Our target was the DUF2917 domain-containing protein from Chitinimonas taiwanensis.

Target sequence: MQQSYRLSKESLLTLPTRAGSCIAVESGVIWFTAAGADIVLGRGHSYQLAQDEALLIQALADTHFSLRSEARTPNLPLRLANLFGRNKLLSH

Starting nanobody: QVQLVESGGGSVQAGGSLRLSCAASGYLDDDDLVGWFRQAPGKEREGVAALLVGSGSTYYADSVKGRFTVSLDNAKNTVYLQMNSLKPEDTALYYCAAVKIGIVRIWSSRDYAYWGQGTQVTVSA

Predicted complex (target, then binder):
């Protein structure tokens, strides 16, 4: 499953992710910490996540990126559904 | 293709300040990340501060937050590391490094492509 996100420069987004998911940046630059490493990911590049975690992602420029999850979607808790996918693009 | 030259190292007493310079001979563009690393005797090289040229975003290791400031002078093509409130544990050989972003672990020296030769900072008690 794939979802797209758009963030304004300086915006923050907390994004639940699973091990094996792939973040790909279509335009812009993001910064996040994954498995203890601080990653800067630029346009045209992708990064495979090593563990389940909630990422705090900061846009360092106006950014368009996608998250591709493994083939299964969660079929359970509303907390996961509430964290899933709806944008926070304009909240700060 | 890019050459980096550090300067400004020296000896100072604890509580003192130093400013390191990293002059780049090649063009630094918006996609360049410039990092400062240090290596104390018997220790591994560690990241200290970094700056993304295009956005001006800066990053600091926890051990130096509030004391060190990284900045860029575009006209001189030079990155600075202002070090205040220096402590003996800041004693190290300081390196400037650069890389064009794609995927960069900010604090991993292996991800940086260009390196200076280093400048020594010694902080006495």
């Amino acid at each position: 499953m794939q979802q797209s996100y758009r963030l304004s420069k300086e915006s923050l987004l907390t994004l639940p992710t699973r091990a094996g998911s792939c973040i790909a940046v279509e335009s812009g630059v993001i910064w996040f910490t994954a498995a203890g490493a601080d990653i800067v990911l630029g346009r045209g590049h992708s990064y495979q996540l090593a563990q389940d975690e909630a990422l705090l992602i900061q846009a360092l420029a106006d950014t368009h990126f996608s998250l591709r999850s493994e083939a299964r979607t969660p079929n359970l808790p509303l907390r996961l559904a509430n964290l899933f996918g709806r944008n926070k693009l304009l909240s700060h | 293709q890019v050459q980096l030259v550090e300067s400004g190292g020296g000896s100072v007493q604890a509580g003192g300040s130093l400013r390191l310079s990293c002059a780049a001979s090649g063009y630094l563009d918006d996609d360049d990340l410039v990092g400062w690393f240090r290596q104390a005797p018997g220790k591994e090289r560690e990241g200290v501060a970094a700056l993304l040229v295009g956005s001006g975003s800066t990053y600091y290791a926890d051990s130096v937050k509030g004391r060190f400031t990284v900045s860029l002078d575009n006209a001189k093509n030079t990155v600075y590391l202002q070090m205040n409130s220096l402590k003996p544990e800041d004693t190290a050989l300081y390196y400037c490094a650069a890389v064009k972003i794609g995927i960069v672990r900010i604090w991993s020296s292996r991800d940086y492509a260009y390196w200076g030769q280093g400048t020594q900072v010694t902080v006495s008690a």

Everything you will hear about binding was judged from computed structures of the complex, so both the structures and the outcomes are predictions rather than measurements.

## Step 1: G102W+R105L

We began with two mutations in the nanobody's CDR3, numbering straight along the chain. The starting design had no reliable placement on the target, so neither G102 nor R105 had known partners. Following G102W+R105L, predicted binding was reduced. The placement stayed uncertain, and we could not pin the loss on either mutation.

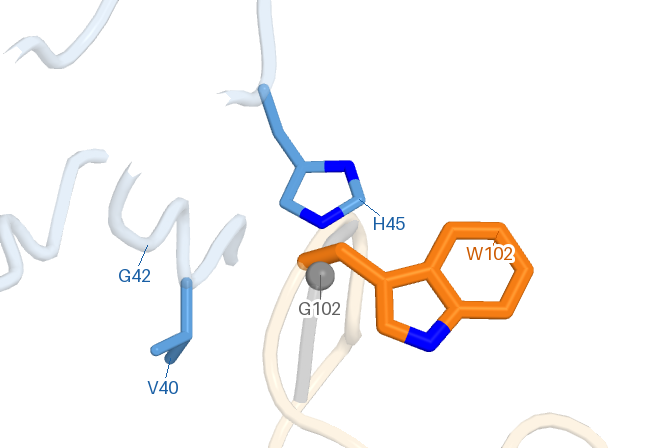
G102W is shown near target V40, G42 and H45, with the old side chain gray, the new one orange and target residues blue. Each close-up shows one of several predicted models, with close polar atoms joined by dashes; only those that persist from model to model count as bonds in the text.

## Step 2: R105S

Back on the starting design, R105, its contacts still unknown, became a small, uncharged serine. The R105S variant was predicted to bind less avidly than the running best. It did not dock convincingly either, so the contacts offered no explanation.

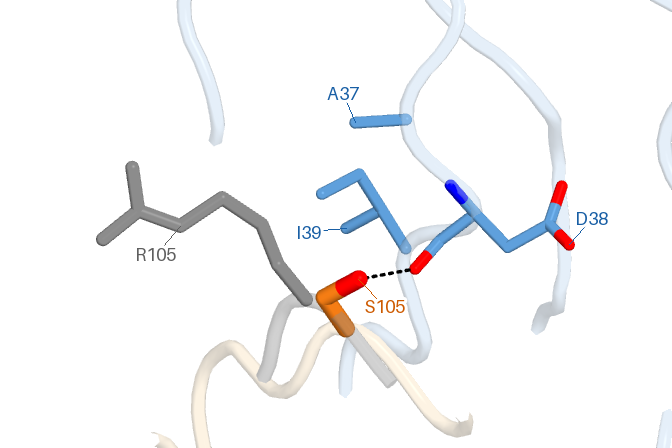
R105S is shown with target A37, D38 and I39.

## Step 3: G102L

Next, G102 alone was changed, to leucine, again with no partners to go on. So here's the deal with G102L: in the model, it bound worse. Glycine allows backbone shapes that leucine resists, but without a trustworthy complex, that explanation was only a guess.

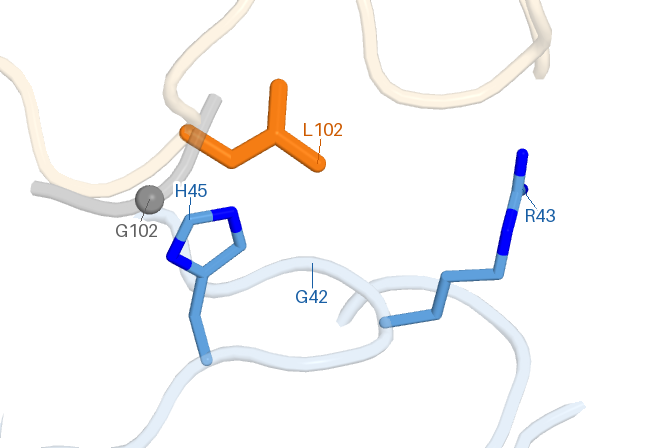
G102L is shown with target G42, R43 and H45, the old binder overlaid on the new pose.

## Step 4: I103W

One position along CDR3, I103, also without established contacts, became a bulky tryptophan. The predicted outcome was essentially no change in affinity. The larger ring did nothing to settle where the nanobody sat.

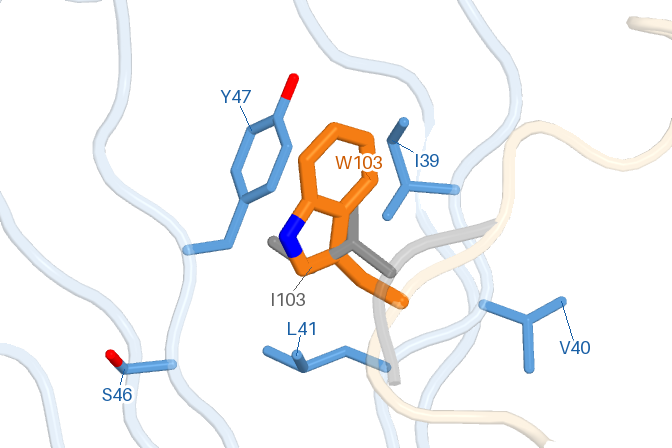
I103W is shown with target I39, V40, L41, S46 and Y47, the old binder overlaid on the new pose.

## Step 5: V104A

Its neighbor V104, whose partners were equally unclear, was trimmed to alanine. Following V104A, computed binding was reduced. No dependable complex emerged, though valine's preference for an extended backbone may have mattered.

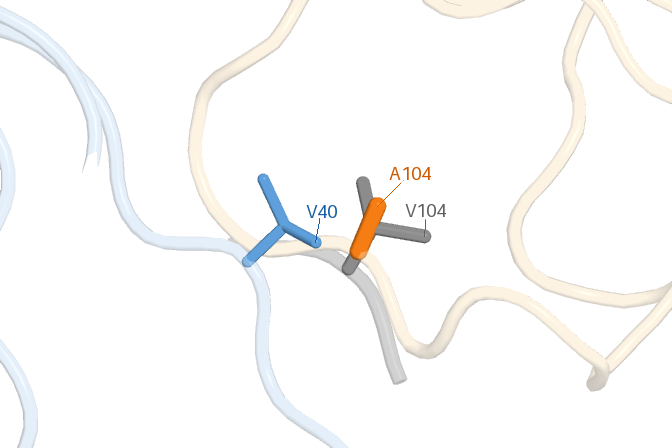
V104A is shown with target V40.

## Step 6: I103T

We returned to I103, still unplaced, with threonine, which is similarly branched but polar. The I103T variant was expected to bind about as well as the running best. Docking remained unresolved, and the starting design stayed in place.

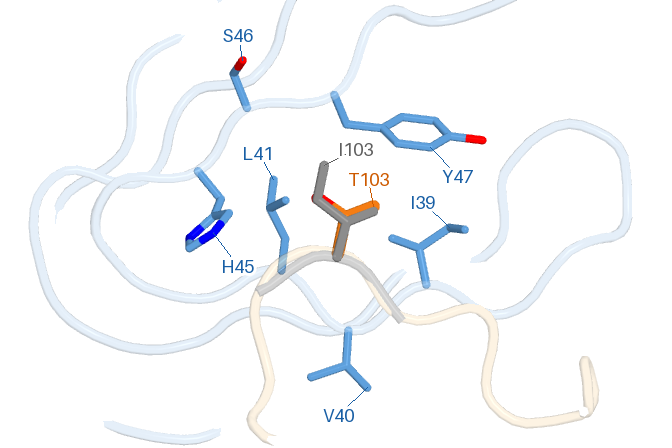
I103T is shown with target I39, V40, L41, H45, S46 and Y47.

## Step 7: I103A+R105K

Now two CDR3 residues without known contacts changed together, I103 to alanine and R105 to lysine. Here's the deal with this pair: it was predicted to bind better, and it became the running best.

We also had a credible complex at last. The nanobody's A103 grazed target V40, L41, H45 and S46, while its K105 rested against target A37 and Y47. Smaller side chains may have let CDR3 approach the target's strands, but neither mutation was tried alone, so they shared the credit.

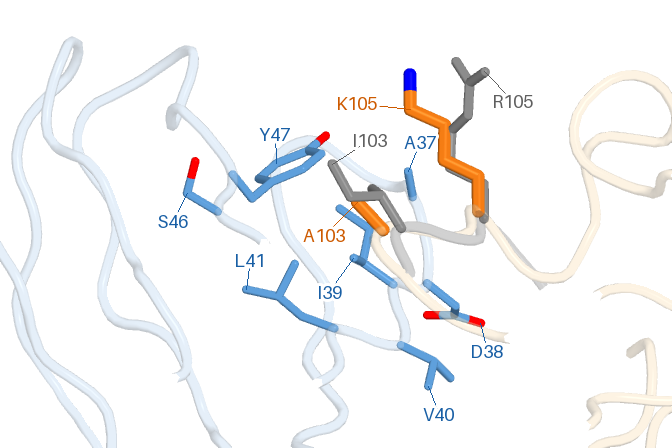
I103A+R105K is shown with target A37, D38, I39, V40, L41, S46 and Y47.

## Step 8: I101T

In that new running best, CDR3's I101 lay against target V29 and V40. It became threonine. The predicted outcome was a large loss of affinity, and the complex was no longer reliably placed. A smaller, polar side chain was probably a poor cover for those two greasy valines.

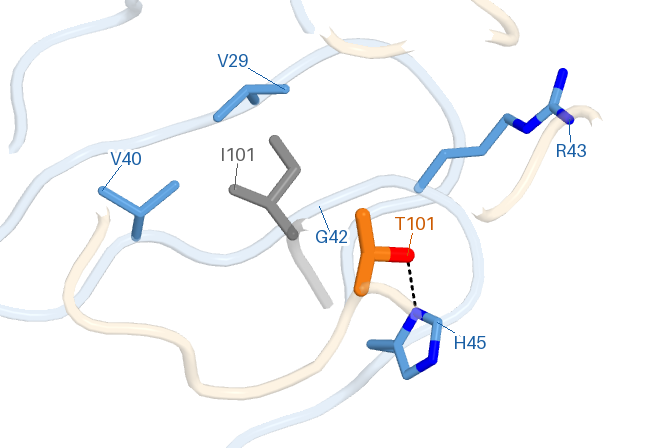
I101T is shown with target V29, V40, G42, R43 and H45.

## Step 9: S55H

Over in CDR2, S55 touched L60, in a target loop. Following S55H, predicted binding was enhanced, and the mutation was carried forward. Histidine kept that contact, reached target V29 and hydrogen-bonded to the backbone of L60. Its ring, offering both a packing surface and polar nitrogens, seemed to suit this junction of strand and loop.

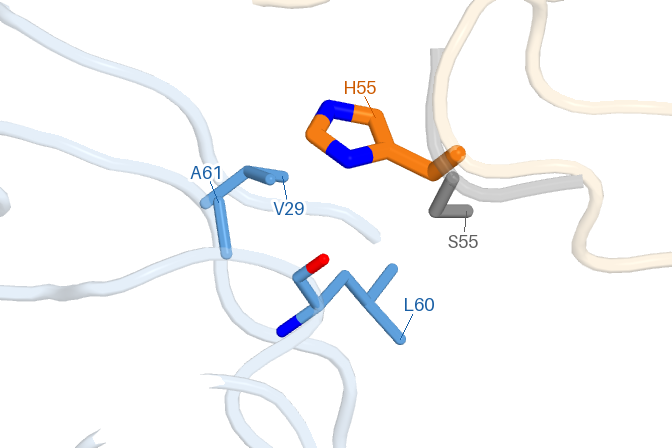
S55H is shown with target V29, L60 and A61.

## Step 10: Y59F

Also in CDR2, Y59 leaned on target W31, and the mutation to phenylalanine removed just its hydroxyl. The Y59F variant was predicted to bind far more avidly than the running best, and it took over that role.

F59 now met both W31 and V40 on the target, although the nanobody's K105 lost touch with target Y47. Presumably a fully nonpolar ring could settle into this hydrophobic patch without a hydroxyl needing water or a partner.

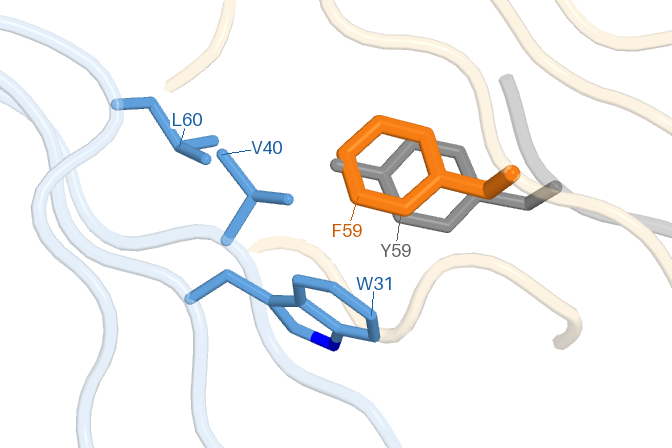
Y59F is shown with target W31, V40 and L60.

## Step 11: W107R

CDR3's W107 both hydrogen-bonded to target D38 and lay against it. Arginine put a positive charge in its place. So here's the deal with W107R: the modelled binding got worse. R107 only brushed D38 and formed no salt bridge. An opposite charge apparently could not replace a rigid ring that supplied packing and a hydrogen bond together.

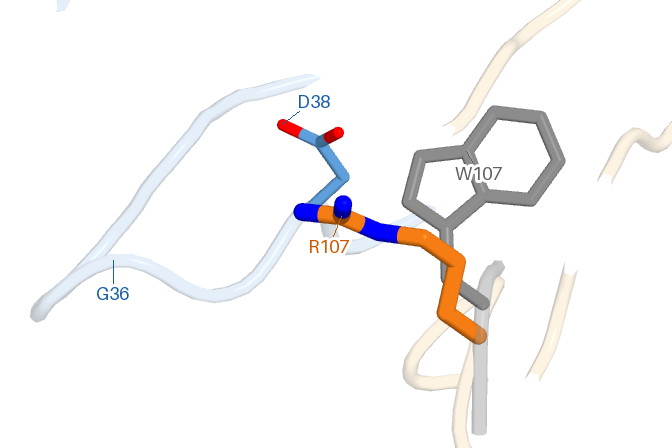
W107R is shown with target G36 and D38.

## Step 12: V104L

By now the nanobody's V104 had a defined role, a backbone-to-backbone hydrogen bond with target V40. For V104L, the predicted outcome was a large loss of affinity. That bond survived, so the contacts did not explain the drop. Valine favors a strand-like backbone more than leucine or alanine does, which might account for both substitutions faring poorly.

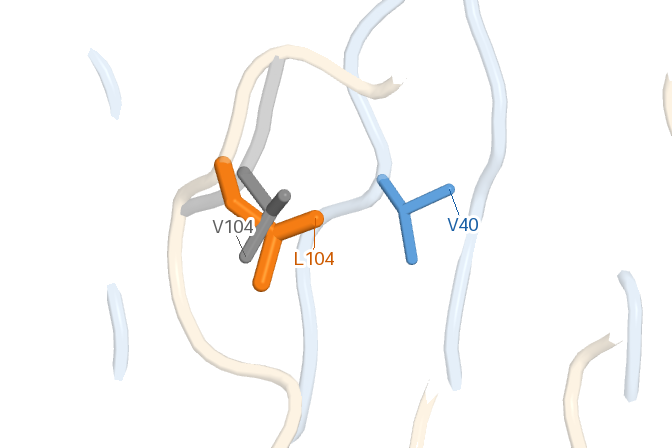
V104L is shown with target V40.

## Step 13: F59N

The nanobody's F59, spanning target W31 and V40, became a small, polar asparagine. Following F59N, predicted binding was sharply reduced. N59 kept W31 but lost V40. Elsewhere, the nanobody's H55 regained packing and a backbone hydrogen bond with target L60, and its K105 returned to target Y47. Those gains evidently could not make up for the missing nonpolar ring.

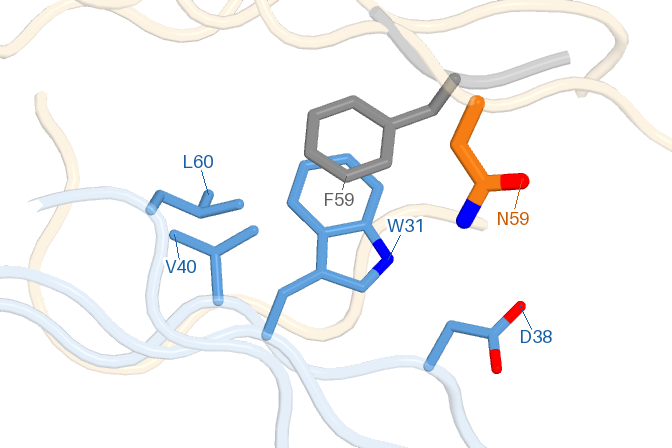
F59N is shown with target W31, D38, V40 and L60.

## Step 14: I106W

CDR3's I106 paired its backbone with that of target D38 and packed against D38 and V40. It became tryptophan. The I106W variant was expected to bind far less avidly than the running best, and it had no credible docking position. The big ring probably could not fit where the two backbones had to stay close.

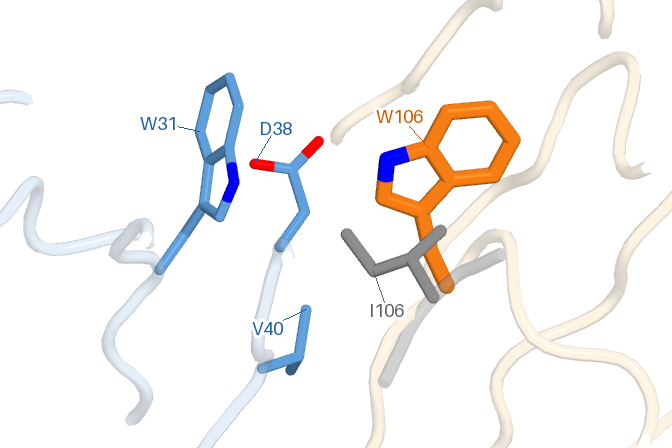
I106W is shown with target W31, D38 and V40, the variant overlaid on the earlier design's pose.

## Step 15: L52Y

In CDR2, L52 only skimmed target V29 and L60. Here's what happened with L52Y: computed binding was worse. Tyrosine did pack against both, but its nanobody neighbors shifted. H55 traded target V29 for L60, S57 lost L60, and I101 lost V29. The ring seemed to win its contacts by crowding others out.

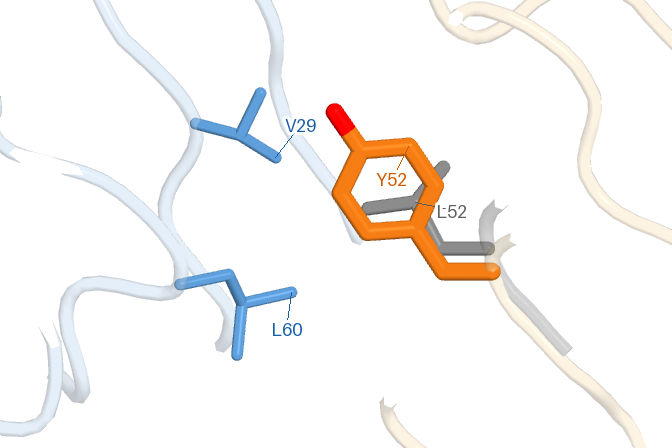
L52Y is shown with target V29 and L60.

## Step 16: L52I+F59Y

This step changed both L52, with its light touch on target V29 and L60, and F59, which covered target W31 and V40. The predicted outcome for L52I+F59Y was a large loss of affinity.

I52 now met target V40, while Y59 held only W31. The nanobody's K105 regained target Y47, but its S57 lost L60 and its I101 lost V29. The hydroxyl's return was a plausible culprit, given step 10, though we could not separate it from L52I.

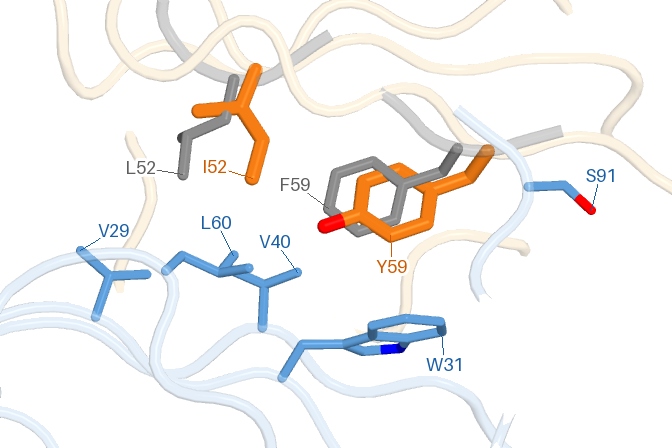
L52I+F59Y is shown with target V29, W31, V40, L60 and S91.

## Step 17: G102L

Leucine at 102 came around again, now in a design where G102 made a backbone-to-backbone hydrogen bond with target G42. Following G102L, predicted binding was greatly reduced. Yet the bond remained, L102 added packing on target H45, and the nanobody's L52 closed in on target V29. Nothing in those contacts accounted for the loss.

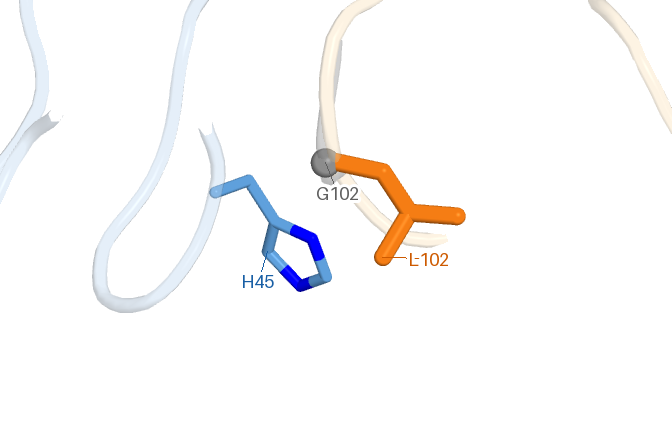
G102L is shown with target H45.

## Step 18: G102K

The same glycine, bonded to the backbone of target G42, then became lysine. The G102K variant was predicted to bind about as well as the running best, and it was not kept.

K102 also preserved the bond and reached target H45. The nanobody's L52 gained packing on target V29 and L60, while its I101 lost V29. So glycine was not indispensable. Perhaps a flexible, charged chain suited this spot better than a branched, greasy one.

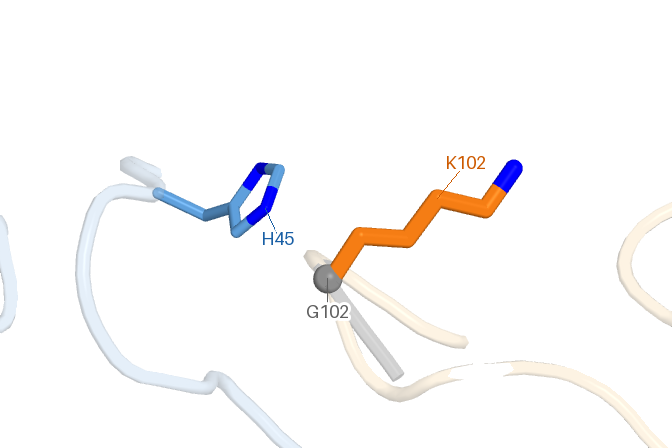
G102K is shown with target H45.

## Step 19: S57T

CDR2's S57 sat against target L60, and threonine added a methyl group. So here's the deal with S57T: in the model, it bound about the same. T57 only grazed L60, the nanobody's H55 lost target V29, and its K105 picked up target Y47. These small shifts may have canceled out, and the serine stayed.

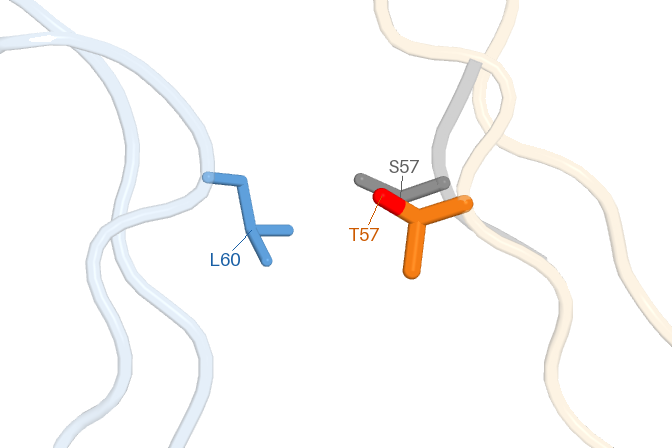
S57T is shown with target L60.

## What the predictions favored

The best design overall came from step 10 and carried S55H+Y59F+I103A+R105K. It had a confidently modelled interface and was predicted to bind far better than the start.

Final nanobody: QVQLVESGGGSVQAGGSLRLSCAASGYLDDDDLVGWFRQAPGKEREGVAALLVGHGSTFYADSVKGRFTVSLDNAKNTVYLQMNSLKPEDTALYYCAAVKIGAVKIWSSRDYAYWGQGTQVTVSA

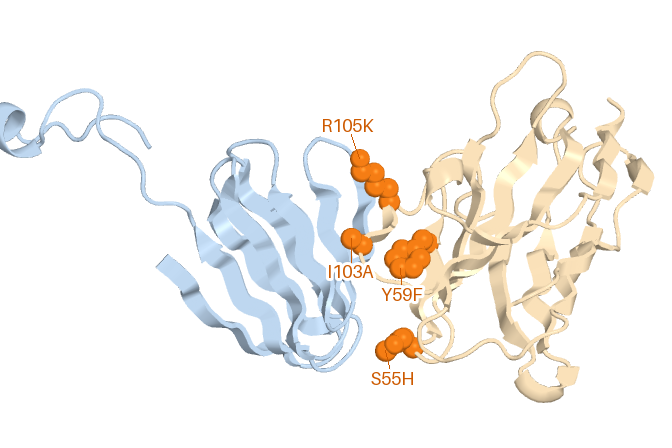
The whole final complex is shown with the target pale blue, the binder pale orange and side chains that differ from the start as orange spheres.

So what did this target want? The predictions favored a CDR3 running alongside the target's strand, with the backbones of nanobody G102, V104 and I106 bonded to target G42, V40 and D38. Branched, compact side chains suited 104 and 106, and glycine or lysine suited 102. A103 and K105 helped as a pair, with K105 resting on target A37. W107 gave target D38 both packing and a hydrogen bond, and CDR1's D31, never varied, formed a salt bridge with target R43.

The predictions also favored nonpolar cover for target V29, W31 and V40, supplied by nanobody I101, F59 and I106. At the edge of that patch, they preferred a histidine at 55 against target V29 and accepted serine or threonine at 57 beside target L60.

They disfavored polar groups at nanobody positions 59 and 101, extra bulk at 52 and 106, leucine at 102 or 104, and arginine at 107. And added contacts were no guarantee: several variants gained some and were still predicted to bind worse.